Variants of a minibinder against the bacterial HTH-type transcriptional regulator TtuA

The target, TtuA: MNFRHLRYFVAASEHGSFRKAGVALGVQESTISRRIRDMEDGLGSALFHRHSGGVCLTVAGQRLLSKAQKVLRYINEGAEIVDAVGRGAEGQLRVGIFSSLASGFLQDLLRTFAAEHPGVHVEVADGNPAEHVAAIRQFRLDIAFLTGTLEWPRCETTYLWSERVFVVLPEAHALARKEEVKWHDLAHETFIVSDVPPGQEVHDYLVQRVADLGHHPKIQAQFVGRDNLLTLVAIGSGLTVTSEATTAAHVPGICYRPIIGEVLPFNGVWSPKNDNPALRRFVSMAKTMARRQGVDL

The starting binder and first baseline: GVELSKLDREKLGYFVQRFAGDGELEYFAESERDLEILERIGRRYLRSGVEAEEFLKSVSEEEIRVLIRANRRYKKRFSLQ

Backbone model:
Amino acid sequence: MNFRHLRYFVAASEHGSFRKAGVALGVQESTISRRIRDMEDGLGSALFHRHSGGVCLTVAGQRLLSKAQKVLRYINEGAEIVDAVGRGAEGQLRVGIFSSLASGFLQDLLRTFAAEHPGVHVEVADGNPAEHVAAIRQFRLDIAFLTGTLEWPRCETTYLWSERVFVVLPEAHALARKEEVKWHDLAHETFIVSDVPPGQEVHDYLVQRVADLGHHPKIQAQFVGRDNLLTLVAIGSGLTVTSEATTAAHVPGICYRPIIGEVLPFNGVWSPKNDNPALRRFVSMAKTMARRQGVDL
Amino acid sequence: GVELSKLDREKLGYFVQRFAGDGELEYFAESERDLEILERIGRRYLRSGVEAEEFLKSVSEEEIRVLIRANRRYKKRFSLQ
Repeated sequence: MNFRHLRYFVAASEHGSFRKAGVALGVQESTISRRIRDMEDGLGSALFHRHSGGVCLTVAGQRLLSKAQKVLRYINEGAEIVDAVGRGAEGQLRVGIFSSLASGFLQDLLRTFAAEHPGVHVEVADGNPAEHVAAIRQFRLDIAFLTGTLEWPRCETTYLWSERVFVVLPEAHALARKEEVKWHDLAHETFIVSDVPPGQEVHDYLVQRVADLGHHPKIQAQFVGRDNLLTLVAIGSGLTVTSEATTAAHVPGICYRPIIGEVLPFNGVWSPKNDNPALRRFVSMAKTMARRQGVDL
Repeated sequence: GVELSKLDREKLGYFVQRFAGDGELEYFAESERDLEILERIGRRYLRSGVEAEEFLKSVSEEEIRVLIRANRRYKKRFSLQ
């Protein structure tokens, strides 16, 4: 039994499917299935019950899962220590984001933490919510910031701040003359979204909100990052939607208008099993900042 | 019986289309039983080759109730309330 077995085992347990675990890990389903069978043969016990719908843990599998997660955590902590020594850093913090860092709570938090803990190396990664949660459970990220009120299984989830939602318009657009817009103003507009995070989530959000009006939104994917997407708005390729932190970004030819009543909550999400001291300090700072802004924790 | 408006059928159709075969589906299930049902629905949809709204006409009352619960949890990603 080796570390690859443990990674495959944990992923299969989390997804309830060897196929989905393979997708999450970038390997073929048959590779996952073979490695799990090898692991079960070596241990002399089945770890999964197999059905037509996927897999679930046996009692032996459930007992192994908690130990497998600890082993993966210790390996990642060991790698973090070596990385920190090689750079001369006093620790490491890996942060998953889903929103803009151009302004707002998260930018303030990261700036304040860097000032108070200059010896900690902070890495920031874009990603979608499922990728971030999987990484947190495997201790490849320490914390992620995700939207909504959904609680993520086997993670701590704490509300920290909210952002208003804005439509992004060309300056010459008729709606730019309004101080704020309603969803029915947007029902027949063409929208563009990026093909990288958070583009799919913006697509989902648009479908949900415009469908509530009885309409099907016209949404076109663009294969560019956020900066170029905003320029495409300026050129007239379509509108897009963003949260408040992005509005600090100045792009010639666009304006931002709040959508009435649209507010997105942001949560910190992390593993309660993560023993990284930098994480504990970061979470403590985040909660203190949220409380100063009136959040009841 | 669960009664679906045309609008509600369109929303559930999008949910099925969006998340069939997707690794995020487990986060929307309220229970292991619900997850098994959701995954079975997803596989049936992918094999069917029909549009999601039409596929939903072949879905049982129990399966519809599971889809409604999962869609409600999915909507929590976009809402304060």

Every structure here, and every gain, loss or tie, is computed rather than measured.

1. We begin with p.Phe78Met, which underperforms the baseline by a wide margin in silico. Phe78, in binder helix 5, rests against target Asp204 and Tyr205, and its backbone hydrogen-bonds to target Arg209. With methionine, the binder cannot be placed reliably. A flexible side chain is probably a poor substitute for the broad, rigid ring.

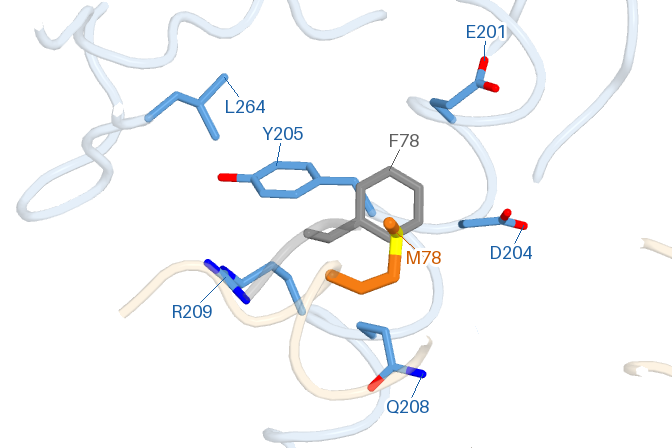
The p.Phe78Met site, with the old side chain gray, the new one orange, and target residues including Asp204, Tyr205 and Arg209 blue. Each close-up shows one of several predicted models, with close polar atoms joined by dashes; the description keeps to bonds found in a majority of the models.

2. The variant p.Glu39His + p.Arg73Asn + p.Tyr74Lys underperforms heavily. Glu39, in binder helix 3, forms a salt bridge with target Lys20. In helix 5, Arg73 grazes target Leu150 and Glu151, and Tyr74 grazes target Asp204. The variant has no dependable placement. Losing the bridge may matter, but we cannot separate the three swaps.

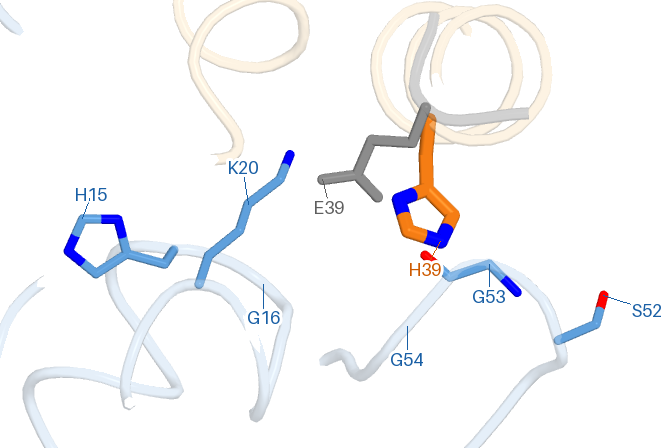
The p.Glu39His swap laid onto the baseline pose, near target His15 and Lys20.

3. With p.Leu80Val, the design ties the baseline, so we keep leucine. Either residue, in the binder's tail loop, lies against target Val263 and Pro265. A smaller hydrophobic side chain seems sufficient for this nonpolar patch.

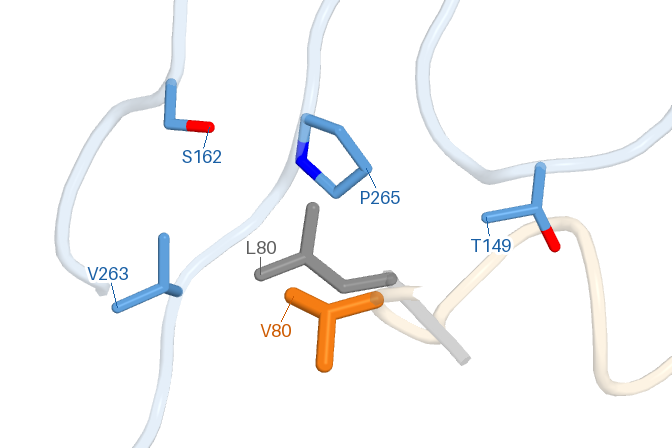
The p.Leu80Val swap beside target Val263 and Pro265.

4. Next is p.Phe19His, which underperforms. Phe19, in binder helix 1, has no persistent target contact, yet the variant's placement becomes uncertain. Interface contacts do not explain this; perhaps the nonpolar ring supports the binder's own fold.

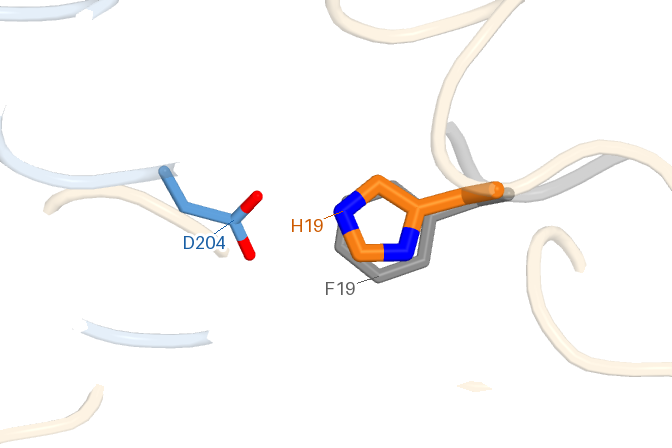
The p.Phe19His swap laid onto the baseline pose, with target Asp204.

5. The pair p.Glu26Ala + p.Lys75Gln underperforms severely, leaving the starting design as our baseline. Glu26, in binder helix 2, makes a salt bridge with target Arg137, while Lys75, in helix 5, leans on target Gln208. Both swaps remove a charge, and no convincing complex emerges. Either or both could be responsible.

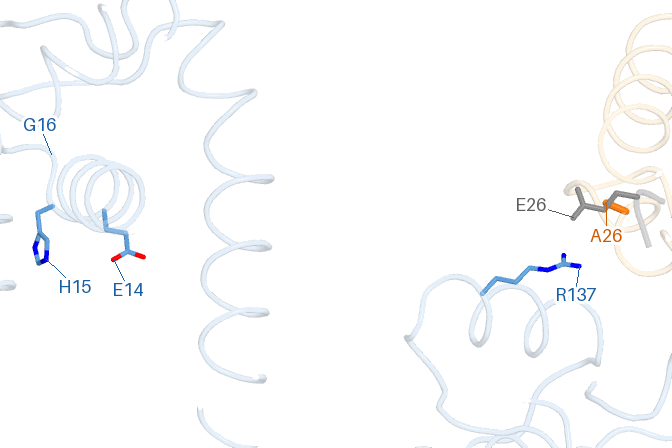
The p.Glu26Ala site with target residues including Arg137.

6. Now take p.Glu10Ile, which far outperforms the baseline in silico and replaces it. In binder helix 1, Glu10 lies against only target His216, whereas isoleucine also reaches target Ala211, Gly214 and His215. A branched hydrophobic group plausibly fits this helix end and loop better than a carboxylate, which prefers water. Elsewhere, binder Glu53 gains a hydrogen bond to target His216, while binder Leu7 and Arg18 ease away from target Ala211 and Asp204, respectively.

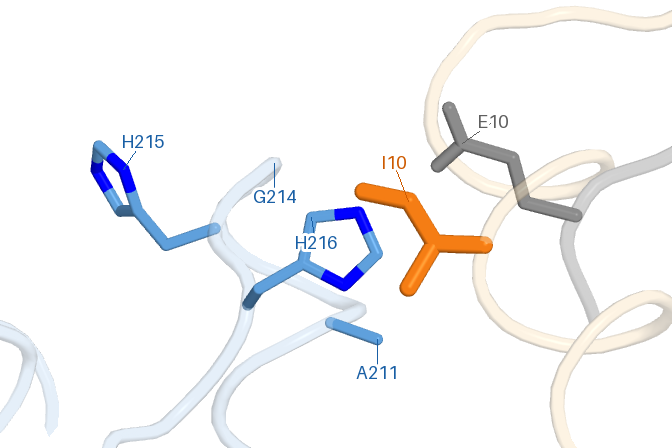
The p.Glu10Ile swap among target Ala211, Gly214, His215 and His216.

7. On that background, p.Lys75Arg outperforms by a large margin and is carried forward. Arginine keeps the contact between binder helix 5 and target Gln208, adding a hydrogen bond to it and a salt bridge with target Asp212. Its longer reach and broad guanidinium group probably let it serve both partners. Nearby, binder Ser79 takes over from Leu80 against target Pro265, Leu80 meets target Arg209, and binder Phe78 loses its backbone hydrogen bond to that arginine.

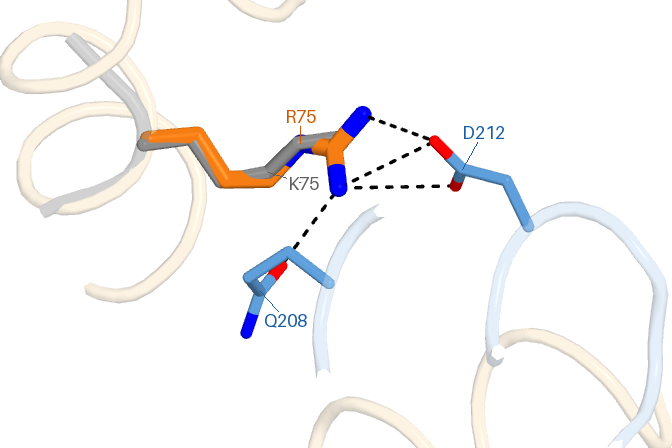
The p.Lys75Arg swap with target Gln208 and Asp212.

8. Together, p.Leu7Lys + p.Ser79Gly outperform the baseline, and both stay. In binder helix 1, Leu7 only skims target Ala211 through Gly214, whereas lysine settles against target Asp212 and hydrogen-bonds to its backbone. In the tail, glycine loosens the contact with target Pro265. Binder Lys6 now meets target Gly214, and binder Leu80 meets target Tyr205. There are apparent costs too: binder Tyr14 loses contact with target His216, binder Arg77 loses its salt bridge with target Glu201, and binder Arg75 sits near the similarly charged target Arg209. The benefit could come from either swap.

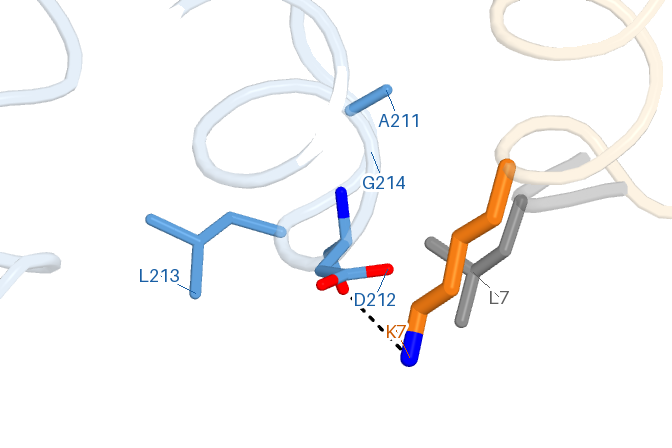
The p.Leu7Lys swap alongside target Ala211, Asp212, Leu213 and Gly214.

9. The combination p.Asp22Thr + p.Tyr27Phe + p.Tyr74Leu outperforms in silico and becomes the baseline. In binder helix 2, Phe27 keeps tyrosine's contacts with target Trp152 and Pro153 and adds target Ala130 and Val133, a nonpolar surface that may favor a ring without a hydroxyl. In helix 5, Leu74 gives up tyrosine's hydrogen bond to target Asp204 and only brushes the surface. Binder loop position 22 has no lasting target contact either way. Phe27 is a tempting explanation, but no variant isolates it.

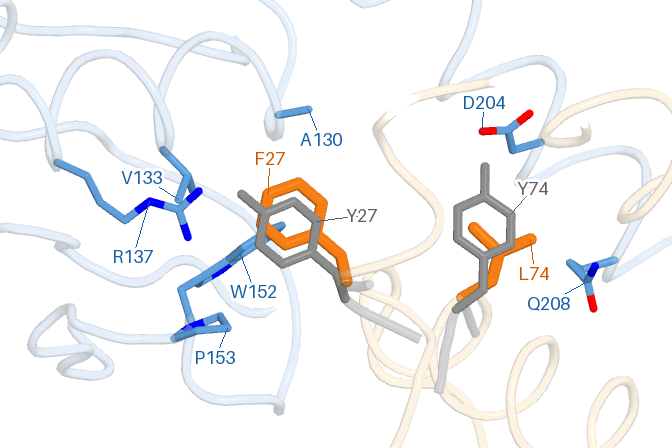
The p.Tyr27Phe + p.Tyr74Leu swaps with target residues including Val133, Trp152, Pro153 and Asp204.

10. With p.Arg18Tyr, the design underperforms, so arginine stays. Arg18, in binder helix 1, touches target Gln200 and forms a salt bridge with target Asp204. Tyrosine instead lies against target His203 and hydrogen-bonds to it, while binder Tyr14 loses its hydrogen bonds to target Gln200, His203 and Asp204. The new bond apparently cannot repay the lost charge pair and the disturbed neighbor.

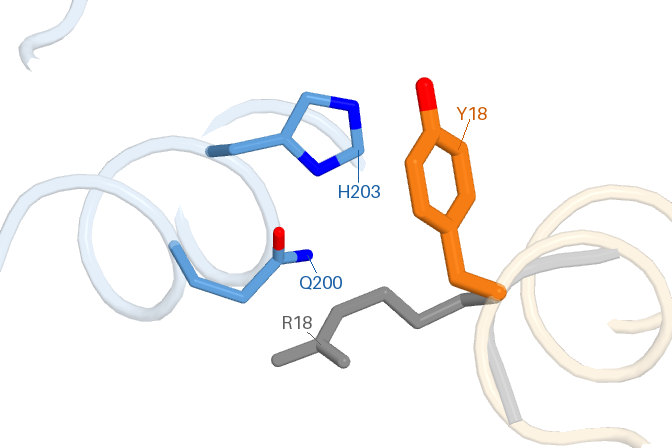
The p.Arg18Tyr swap near target Gln200 and His203, with the old binder laid onto the new pose.

11. The variant p.Leu74Phe + p.Leu80Ile comes out about level and is not kept. Phe74, in binder helix 5, sits more closely against target Asp204 and Gln208, while Ile80 in the tail keeps target Arg209 but loses target Tyr205. Among other shifts, binder Glu26 gains a salt bridge with target Arg154, and binder Phe78 leaves target Glu201. These effects may cancel, or each may be small.

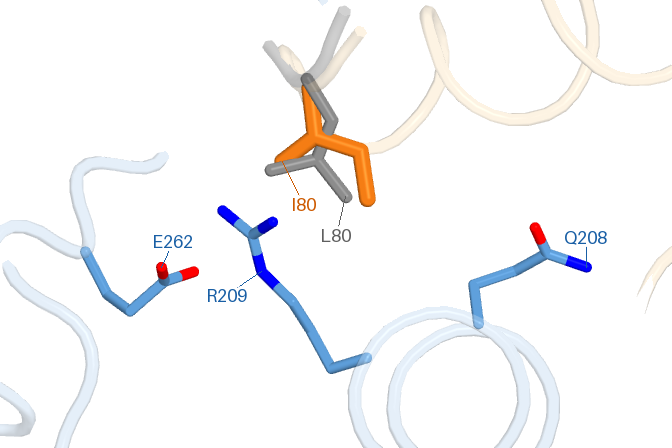
The p.Leu80Ile swap near target Gln208, Arg209 and Glu262, with the old binder laid onto the new pose.

12. For p.Arg73Ala, performance is essentially unchanged, and the baseline stands. Shortening this helix 5 side chain removes most of its contact with target Leu150. Binder Phe27 also parts from target Pro153, and binder Arg77 from target Trp152. These contacts appear dispensable in this background.

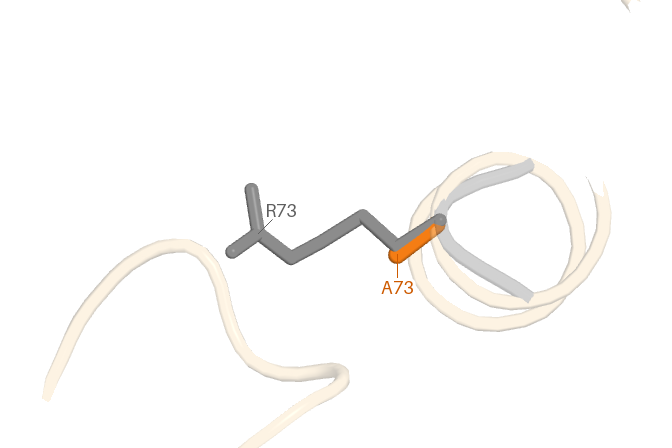
The p.Arg73Ala site, with the old binder laid onto the new pose and no target residue near enough to draw.

13. The swap p.Lys6Arg roughly matches the baseline and is set aside. In binder helix 1, both residues touch target Gly214 and hydrogen-bond to its backbone. Arginine finds no additional partner here, which may be why it does not help as it does at binder position 75.

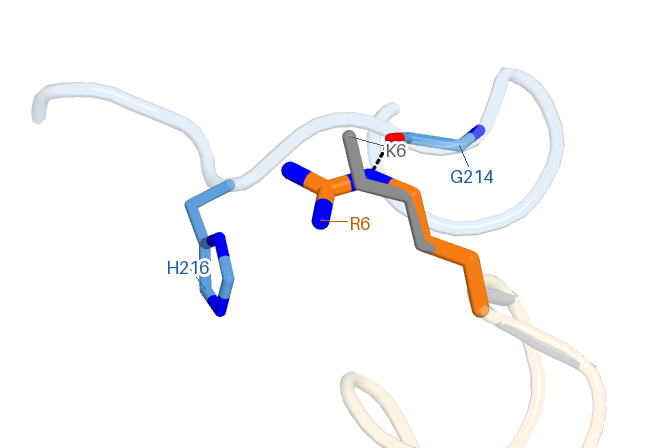
The p.Lys6Arg swap near target Gly214 and His216, with the old binder laid onto the new pose.

14. Introducing p.Leu46Arg makes no appreciable difference in silico, and leucine remains. Neither residue, in binder helix 3, holds a steady contact with the target, consistent with a position outside the interface.

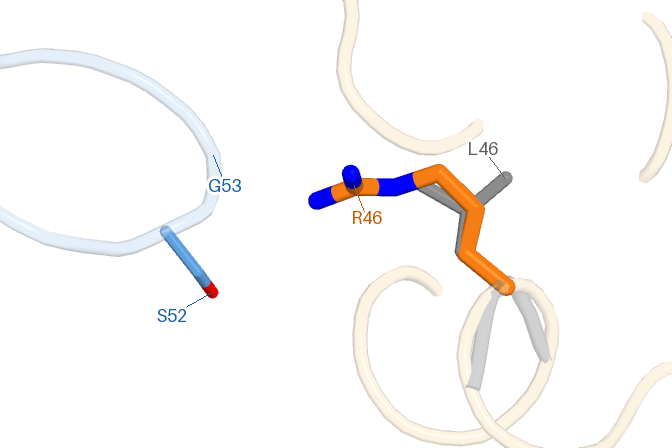
The p.Leu46Arg swap and target Ser52 and Gly53, with the old binder laid onto the new pose.

15. With p.Lys7Thr, the design performs on a par with the baseline, which we retain. Lysine, in binder helix 1, touches target Asp212 and hydrogen-bonds to its backbone; threonine bonds to the backbone of target Ala211 instead. This suggests that a neutral hydrogen-bond donor serves as well as a charged one.

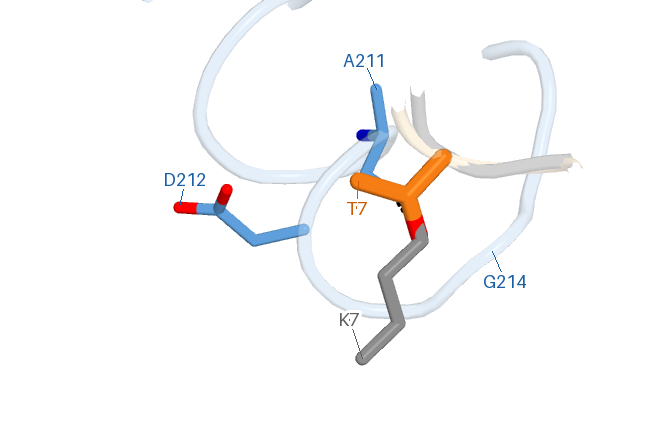
The p.Lys7Thr swap near target Ala211, Asp212 and Gly214, with the old binder laid onto the new pose.

The best design overall is variant 9, which far outperforms the start in silico and has a confidently predicted interface. It carries p.Leu7Lys + p.Glu10Ile + p.Asp22Thr + p.Tyr27Phe + p.Tyr74Leu + p.Lys75Arg + p.Ser79Gly.

Its sequence: GVELSKKDRIKLGYFVQRFAGTGELEFFAESERDLEILERIGRRYLRSGVEAEEFLKSVSEEEIRVLIRANRRLRKRFGLQ

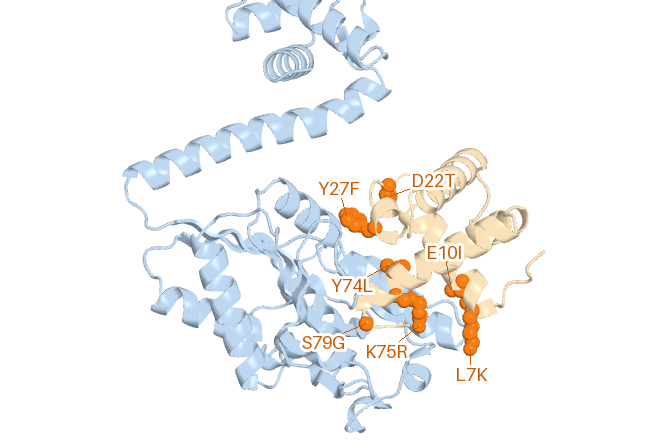
The final complex, with the target pale blue, the binder pale orange, and side chains that differ from the start as orange spheres.

So what does TtuA want from a binder? The predictions chiefly favor engaging the target helix and loop from Gln200 to His216. Single swaps give the clearest evidence. They favor a branched hydrophobic residue at binder position 10, against target Ala211 and the adjoining loop, and arginine at 75, spanning target Gln208 and Asp212. They also favor phenylalanine at 78, against target Asp204 and Tyr205, and arginine at 18, paired with target Asp204 beside the hydrogen bonds of binder Tyr14.

More tentatively, the models favor a nonpolar ring at binder position 27 near target Trp152, an acid at 26 facing target Arg137, and hydrogen-bond donors at 6 and 7 for the target backbone. Binder Lys76 and Arg77 make backbone hydrogen bonds along target Thr147 to Thr149, though no swap tests them. Binder positions 46, 73 and 80 each tolerate the single swap tried there.

The predictions argue against an acid at binder position 10, tyrosine at 18 and methionine at 78. They also disfavor histidine at 19, a reminder that a residue can matter without steadily touching the target.